# Mutating a minibinder against ribosomal protein bL21

The target is large ribosomal subunit protein bL21 from Actinomycetota, or possibly one domain of it.

Target sequence: MYAVITTGGKQYRVEPGQQLTVEKLVGDVGDTVDLRPVMVVDDAGDVTTGGELAGRSVSATITGHERGQHLRVFTYKNKSRQRKRRGHRQHHTIIRIGEI

Starting minibinder: GIIIKIFLLQFDDDKKKRRKIKREIRKEAKKIAKKFLKKKKIKKAKKYMPFELSDGQRVSLEVFLKRDKNGNIRVVILVEPLN

Backbone model:
């Protein structure tokens, strides 16, 4: 059995017990979150989508948080006069999928 | 009728690019659905195939086909980048 969930503007294929990194979620390590499925495939291969998923959720546990790679874009041409500093940081959450 | 749903797995949140990709996949989905329509005894099928988008990006398609009780053909496609 697996599902496709949507979170952080992206869609992920997930299975029970799977660990994955997603866009930042609010919560502490150990917290349980409910994710919205857009598709579920059961063990018989039957696909459920749309309104038939009403009220369905995918449980997950937050196992960690991390910053994505710190992307620093420097142009060296005007180093001494450059007053803007940009750290492009993406925050990610690591989750473990529970029940679907 | 033919009902097509396309899910793009782990693609960037670029709505213009995503719409273009879905449009290309929808054309292929219609071809697959027409073949399935001719096999009236088969109620569901699953197909896994590679596909190359017009910009050269390779993707995998996991295609689920089902004939519902109303006679509609439902095509659900999961699209995932290759390489």
């Amino acid at each position: 059995m697996y599902a496709v969930i949507t979170t952080g503007g992206k869609q992920y294929r997930v299975e029970p017990g799977q660990q994955l990194t997603v866009e930042k979620l609010v919560g502490d390590v150990g917290d349980t979150v409910d994710l919205r499925p857009v598709m579920v495939v059961d063990d018989a291969g039957d696909v459920t989508t749309g309104g038939e998923l009403a009220g369905r959720s995918v449980s997950a546990t937050i196992t960690g948080h991390e910053r994505g790679q710190h992307l620093r874009v420097f142009t060296y041409k005007n180093k001494s006069r450059q007053r803007k500093r940009r750290g492009h940081r993406q925050h990610h959450t690591i989750i473990r999928i529970g029940e679907i | 009728g033919i009902i097509i749903k396309i899910f793009l797995l782990q693609f960037d949140d670029d709505k213009k690019k995503r719409r273009k990709i879905k449009r290309e996949i929808r054309k292929e989905a219609k071809k697959i659905a027409k073949k399935f329509l001719k096999k009236k005894k088969i109620k569901k099928a699953k197909k896994y195939m590679p596909f190359e988008l017009s910009d050269g990006q390779r993707v995998s398609l996991e295609v689920f086909l089902k004939r519902d009780k109303n006679g509609n053909i439902r095509v659900v496609i999961l699209v995932e980048p290759l390489n």

All structures and binding effects described here come from computational predictions of the complex, not from measurements.

## Mutant 1: L9Y/E62K

Binder Leu9, in a loop, rests against target Val4, Gln11 and Tyr12. Binder Glu62, on strand 3, forms a hydrogen bond with target Tyr2 and a salt bridge with target Arg13. Changing both is predicted to be strongly deleterious, so the starting design remains the parent sequence.

No reliable binding mode emerges. Lysine may repel Arg13 and tyrosine may crowd the leucine's site, but the effects cannot be separated.

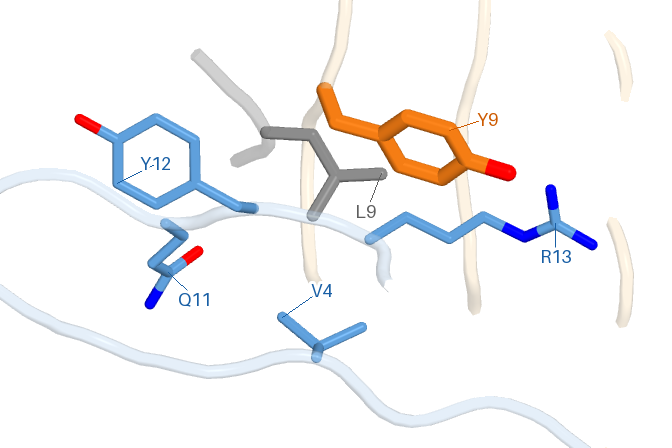
L9Y near target Val4, Gln11, Tyr12 and Arg13, with the old side chain gray, the new one orange and target residues blue. In every panel, a dashed line is a polar contact in that particular model; only those that persist from model to model count as bonds in the text.

## Mutant 2: F64H

Phe64, on binder strand 3, lies against a hydrophobic patch formed by target Met39, Val41 and Val47. With histidine here, computed binding goes up, and F64H joins the parent sequence.

His64 keeps those contacts and adds a hydrogen bond to target Tyr2. That tyrosine also gains a hydrogen bond from binder Lys46 and packing from binder Glu62. Histidine probably suits the edge of this patch because its flat ring covers nonpolar surface while offering a nitrogen to the tyrosine hydroxyl.

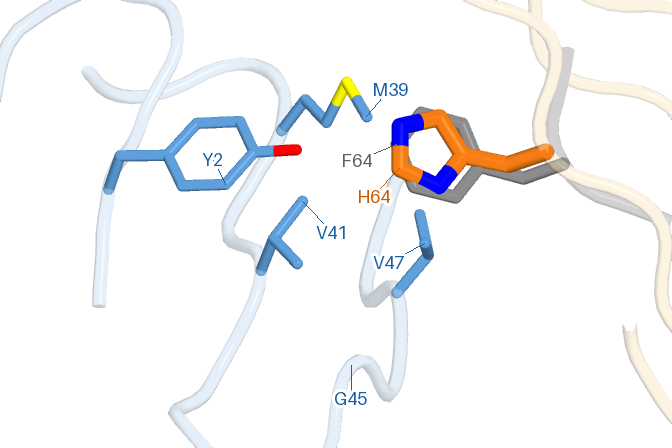
F64H with target Tyr2, Met39, Val41, Gly45 and Val47.

## Mutant 3: E52I

Glu52, on binder strand 2, has no lasting contact with the target. Its replacement is predicted to be beneficial and is carried forward.

Ile52 also stays clear of the target, so contacts do not explain the gain. Isoleucine favors β-strands and might steady the binder's sheet.

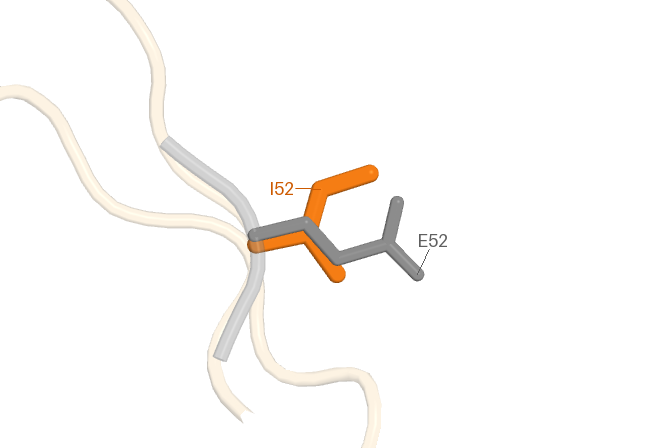
E52I, with no target residue close enough to show.

## Mutant 4: D13N/E62Y

Binder loop residue Asp13 grazes target Gly9, while binder Glu62 engages target Tyr2 and Arg13. Predicted binding is sharply reduced, and both mutations are dropped.

The binder can no longer be placed with confidence. Tyrosine cannot form the salt bridge to Arg13, which is a plausible cause, although D13N may contribute.

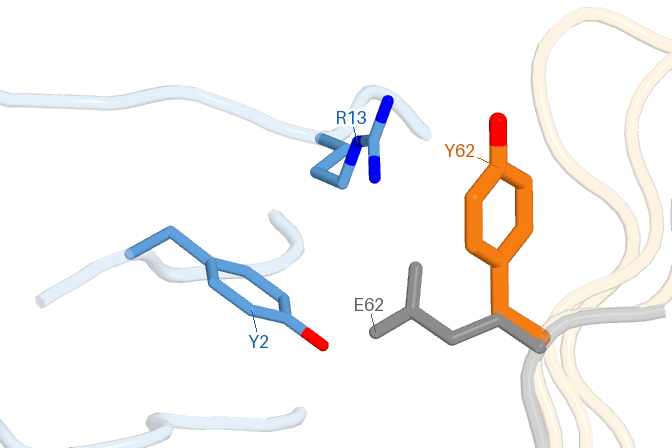
E62Y beside target Tyr2 and Arg13.

## Mutant 5: R18Q/K46F

Arg18, on binder helix 1, donates a hydrogen bond to the backbone of target Gly9, and Lys46, on binder strand 2, donates one to target Tyr2. This pair of mutations is predicted to destabilize the complex and is not kept.

Gln18 loses touch with the target, and Phe46 only brushes Tyr2. Either missing hydrogen bond could account for the decline.

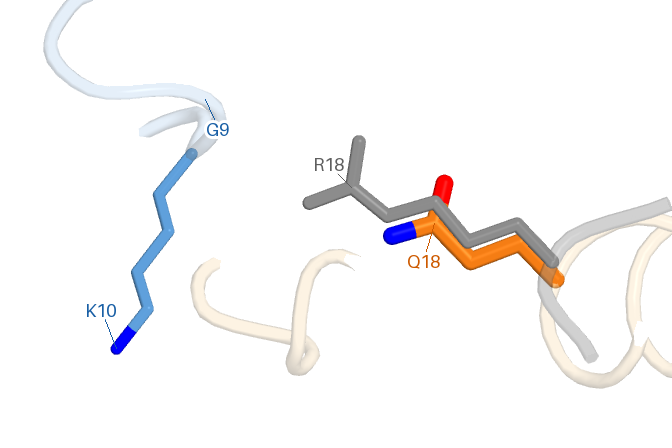
R18Q near target Gly9 and Lys10.

## Mutant 6: S54K

Ser54 sits in a binder loop without a consistent target partner. Computed binding goes down with lysine, so serine stays.

Lys54 finds no partner either, but the hydrogen bond from binder Arg18 to target Gly9 disappears. The effect appears indirect, and its cause is unclear.

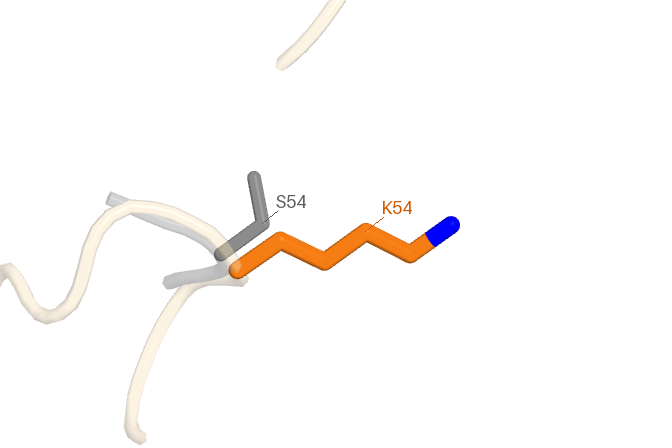
S54K, with no target residue within drawing distance.

## Mutant 7: K46E/V76I/L78F/E80Q

Binder Lys46 bonds to target Tyr2. On binder strand 4, Val76 touches target Met39, Leu78 touches target Val4 and Met39, and Glu80 pairs with target Arg13. The combination is expected to reduce affinity and is set aside.

The larger side chains reach further: Ile76 adds target Val47, and Phe78 adds target Tyr2 and Arg13. However, Glu46 and Gln80 disengage. On binder strand 1, Lys5 loses its hydrogen bond to target Thr49, Phe7 its packing there, and Leu8 its backbone hydrogen bond to target Gln11. Extra bulk on one strand may be lifting its neighbor away.

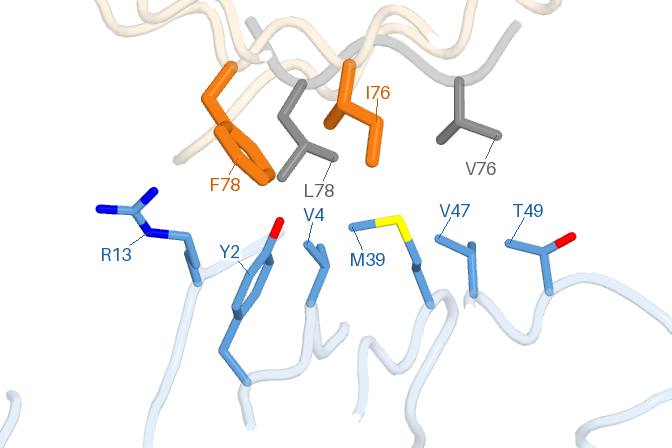
L78F and V76I with target Tyr2, Val4, Arg13, Met39, Val47 and Thr49.

## Mutant 8: K5E/Q10N/H64F/I77V

Binder Lys5 bonds to target Thr49, and binder loop residue Gln10 pairs backbones with target Gln11 while leaning on target Tyr12. Binder His64 links target Tyr2 to the hydrophobic patch, whereas Ile77 on strand 4 has no regular target contact. Together the mutations are predicted to be deleterious, and none is retained.

Glu5 and Asn10 preserve their hydrogen bonds but lose packing, and Val77 remains uninvolved. Restoring Phe64 removes the very Tyr2 interactions gained in mutant 2, making it a likely contributor.

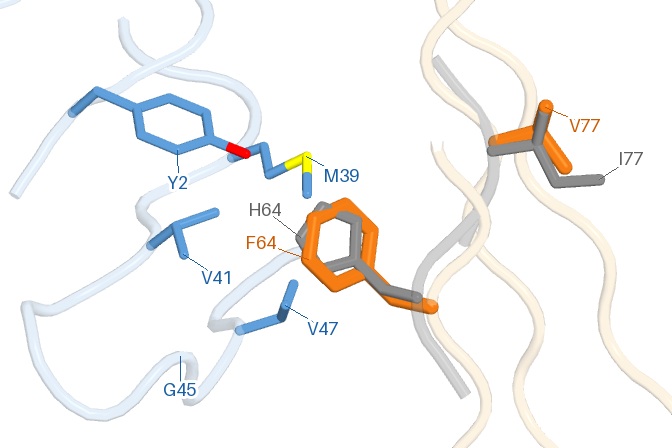
H64F and I77V with target Tyr2, Met39, Val41, Gly45 and Val47.

## Mutant 9: F7L/Q10N/F11D/Q57E

Binder Phe7 spreads across target Gln11, Val38, Met39 and Thr49. In the following binder loop, Gln10 contacts target Gln11 and Tyr12, and Phe11 skims target Lys10. Gln57, on binder strand 3, has no stable partner. Computed binding goes down steeply, leaving the parent sequence in place.

Leu7 reaches target Val4, Val38 and Met39 but gives up Gln11 and Thr49, and Asn10 again loses target Tyr12. Asp11 and Glu57 gain nothing. Hydrogen bonds from binder Lys5, Leu8 and Arg18 also vanish, suggesting that the Phe7 ring may help seat strand 1.

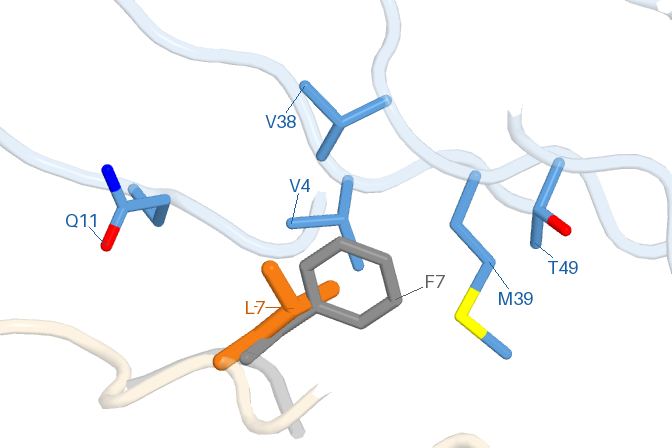
F7L among target Val4, Gln11, Val38, Met39 and Thr49.

## Mutant 10: D13K

Binder Asp13 makes only glancing contact with target Gly9. Reversing its charge is predicted to destabilize the complex severely, so aspartate is kept.

Lys13 actually gains contacts: a hydrogen bond to the backbone of target Gly8, packing against target Lys10 and Glu23, and a salt bridge with the latter. Meanwhile, binder Arg18 releases Gly9. The new positive charge may repel Arg18 or reshape the loop. More contacts need not mean better predicted binding.

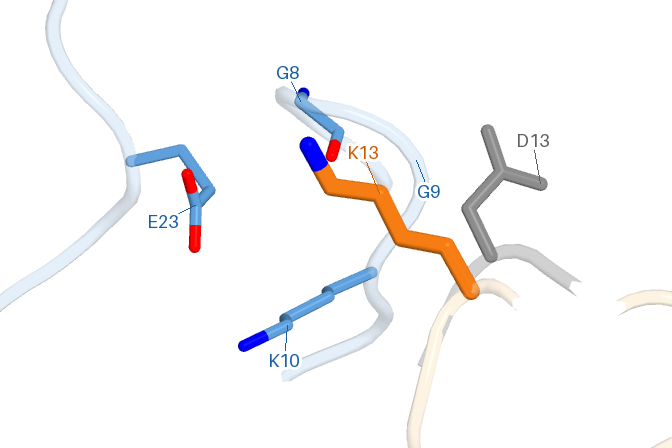
D13K with target Gly8, Gly9, Lys10 and Glu23.

## Mutant 11: L8Q/E62F

Binder Leu8 bonds through its backbone to target Gln11, and binder Glu62 holds target Tyr2 and Arg13. This mutant is expected to reduce affinity greatly and is discarded.

The prediction gives no dependable arrangement of the complex, as with the earlier Glu62 replacements. Phenylalanine can supply neither polar interaction of the carboxylate, though L8Q could also disturb strand 1.

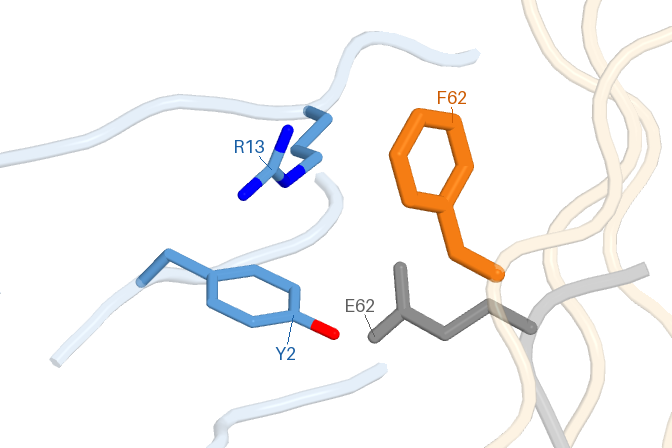
E62F next to target Tyr2 and Arg13.

## Mutant 12: K27R

Lys27 lies on binder helix 1, off the interface. Predicted binding is unchanged, and the parent sequence keeps lysine. Arg27 preserves the charge and likewise does not engage the target, which probably explains the lack of effect.

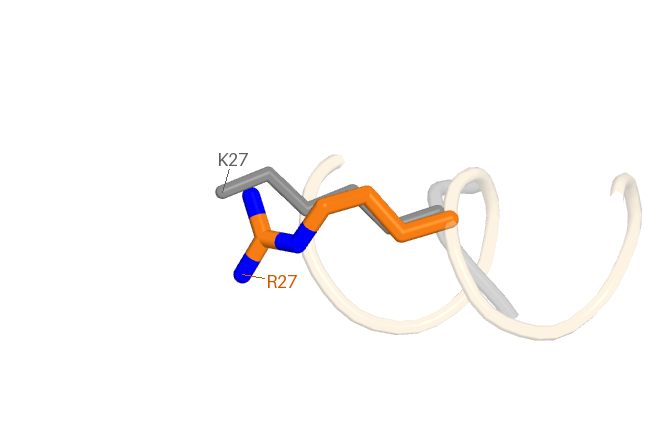
K27R, with no target residue near enough to appear.

## Mutant 13: I3F/K66M

Neither Ile3 on binder strand 1 nor Lys66 on strand 3 touches the target consistently. The double mutation is predicted to stabilize the complex and enters the parent sequence.

Phe3 remains out of contact, but Met66 settles against target Val47, and binder Arg74 gains a hydrogen bond to target Thr49. Methionine plausibly extends coverage of the hydrophobic patch, although an indirect contribution from Phe3 is possible.

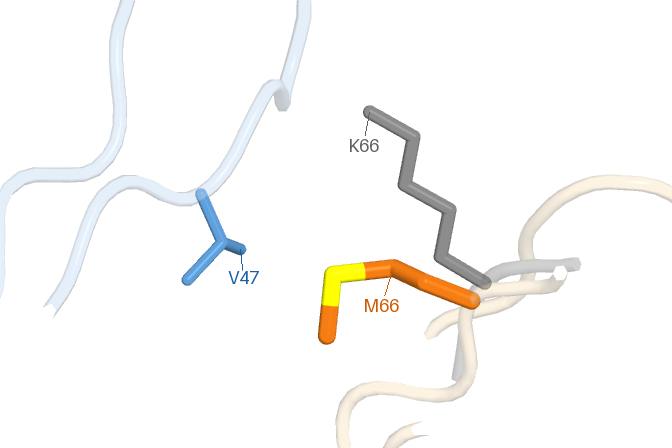
K66M beside target Val47.

## Mutant 14: D12T

Binder loop residue Asp12 lightly touches target Lys10. Threonine is predicted to be highly deleterious and is not adopted.

Thr12 has no persistent target contact, and packing is lost elsewhere: binder Leu9 with target Arg13, binder Glu62 with target Tyr2, and binder His64 with target Val41. Aspartate often stabilizes turns, so a β-branched replacement may alter the loop and shift the whole binding face.

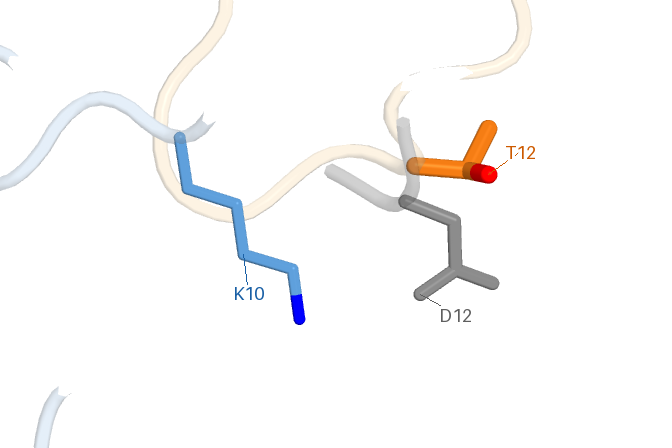
D12T near target Lys10.

## Mutant 15: K5E/F11L/A45E/E80D

In this parent sequence, binder Lys5 only skims target Thr49 and Gly50, as binder Phe11 does target Lys10. Ala45 on binder strand 2 lacks a target partner, and binder Glu80 forms a salt bridge with target Arg13. Predicted binding is improved, and all four mutations are carried forward.

Glu5 hydrogen-bonds to Thr49 and nestles against it. Binder Arg74 gains a bond to the backbone of target Val47, and binder Val76 now contacts that valine too. Leu11 remains marginal, while Glu45 and Asp80 do not engage. The gains apparently outweigh both the lost salt bridge and binder Lys46 approaching the like-charged Arg13, but no single mutation can be credited.

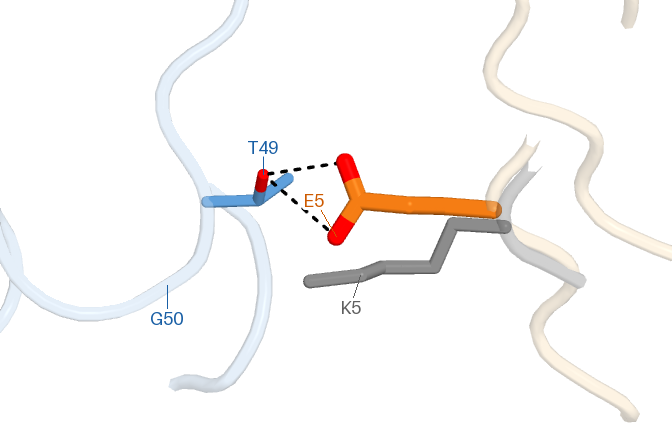
K5E with target Thr49 and Gly50.

## Mutant 16: I4V/R18K/K34R/S54K

Binder Arg18 now only grazes target Gly9. Binder Ile4 (strand 1), Lys34 (helix 1) and Ser54 are off the interface. The set is predicted to be neutral and is not retained.

Lys18 still grazes Gly9, the other three stay uninvolved, and binder Leu78 picks up target Arg13. The earlier penalty for S54K either depends on the surrounding sequence or is offset here.

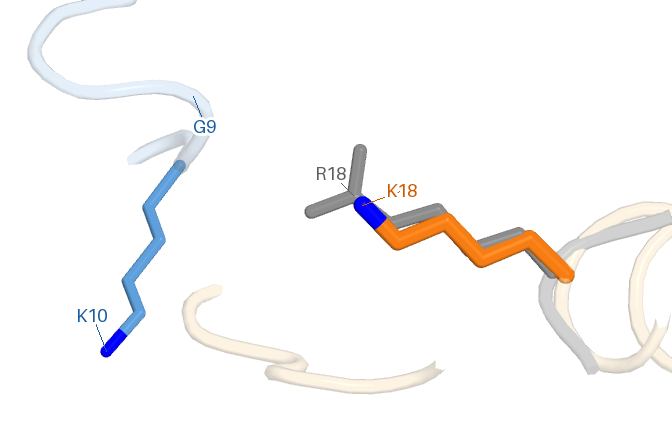
R18K near target Gly9 and Lys10.

## Mutant 17: K30R

Lys30, on binder helix 1, makes no sustained target contact. Computed binding holds about level with arginine, and the parent sequence stands. Arg30 adds no interaction, as might be expected for a conservative swap outside the interface.

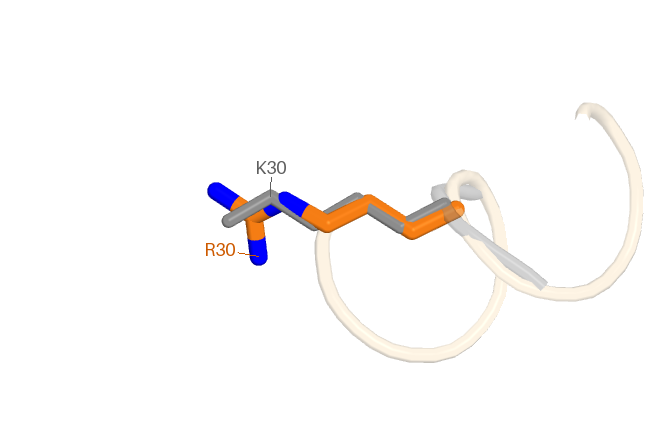
K30R, with no target residue in range.

## Mutant 18: K44Y/M66L

Lys44, on binder strand 2, bonds to the backbone of target Ala44 and forms a salt bridge with target Asp46. Binder Met66 covers target Val47. These mutations are expected to reduce affinity substantially, and neither is kept.

Leu66 still meets Val47, but Tyr44 merely brushes target Gly45 and Val47. Binder Phe7 gains target Gln11, while binder Leu9 and Val76 lose target Tyr12 and Val47, respectively. Removing the lysine's polar interactions seems the likelier cause.

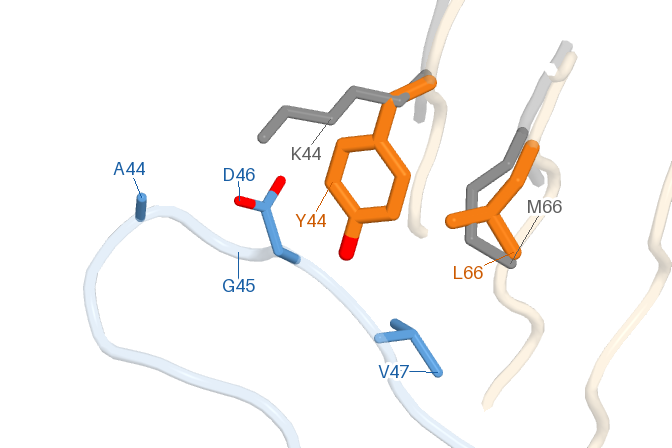
K44Y and M66L with target Ala44, Gly45, Asp46 and Val47.

## Mutant 19: L8K/L11A/E62D/V76R

Binder Leu8 bonds to target Gln11, and binder Leu11 skims target Lys10. Binder Glu62 engages target Tyr2 and Arg13, while binder Val76 sits against target Met39 and Val47. Predicted binding is drastically reduced, and the mutant is dropped.

There is no trustworthy model of its contacts. Arginine may fit poorly on the hydrophobic patch, and aspartate, despite keeping the charge, may be too short to replace Glu62.

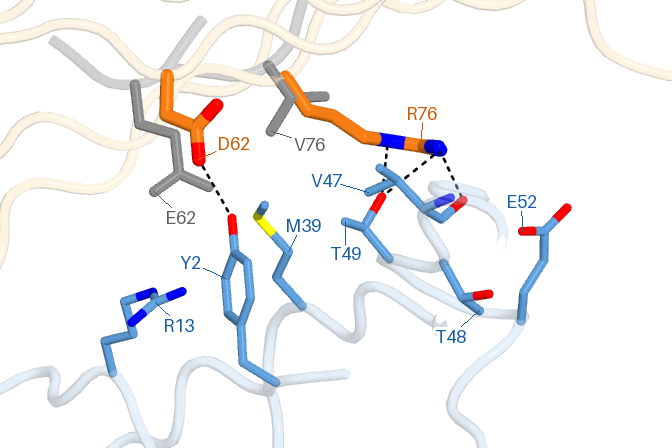
V76R and E62D with target residues including Tyr2, Arg13, Met39 and Val47.

## What this target wants from a binder

The best design is mutant 15, which carries I3F/K5E/F11L/A45E/E52I/F64H/K66M/E80D. Its predicted binding is greatly improved over the start, and its interface is modelled with confidence.

Final sequence: GIFIEIFLLQLDDDKKKRRKIKREIRKEAKKIAKKFLKKKKIKKEKKYMPFILSDGQRVSLEVHLMRDKNGNIRVVILVDPLN

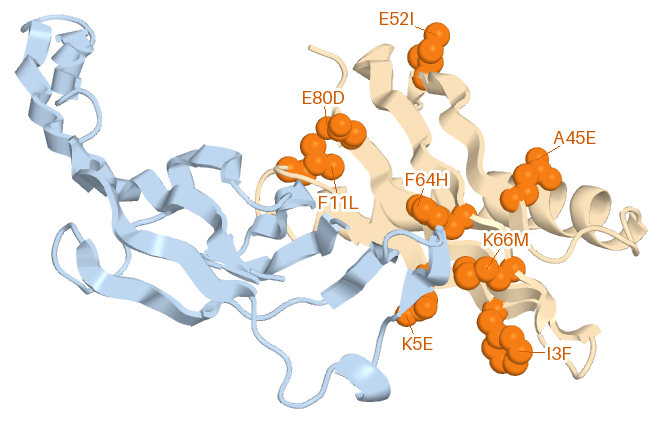
The final complex, with the target pale blue, the binder pale orange and side chains that differ from the start as orange spheres.

The predictions favor a β-sheet face that covers target Val4, Val38, Met39, Val41 and Val47. On the binder, that means an aromatic ring at position 7 and moderately sized nonpolar side chains at 9, 66, 76 and 78. Histidine is favored over phenylalanine at 64, where it can also bond to target Tyr2.

Polar interactions surround this center. Binder Glu62 meets target Tyr2 and Arg13, and every mutant replacing it lacks a reliable binding mode, though none changes it alone. Binder Lys46 also bonds to Tyr2, binder Lys44 pairs with target Asp46, and binder Glu5 and Arg74 bond to target Thr49. The backbones of binder Leu8 and Gln10 hold target Gln11.

The predictions disfavor lysine in place of binder Asp13 and threonine in place of Asp12, even though these aspartates hardly touch the target. Less directly, the combined mutants argue against removing binder Glu62 or Lys44, shrinking Phe7 or Gln10, and adding bulk or charge to the nonpolar face of strand 4.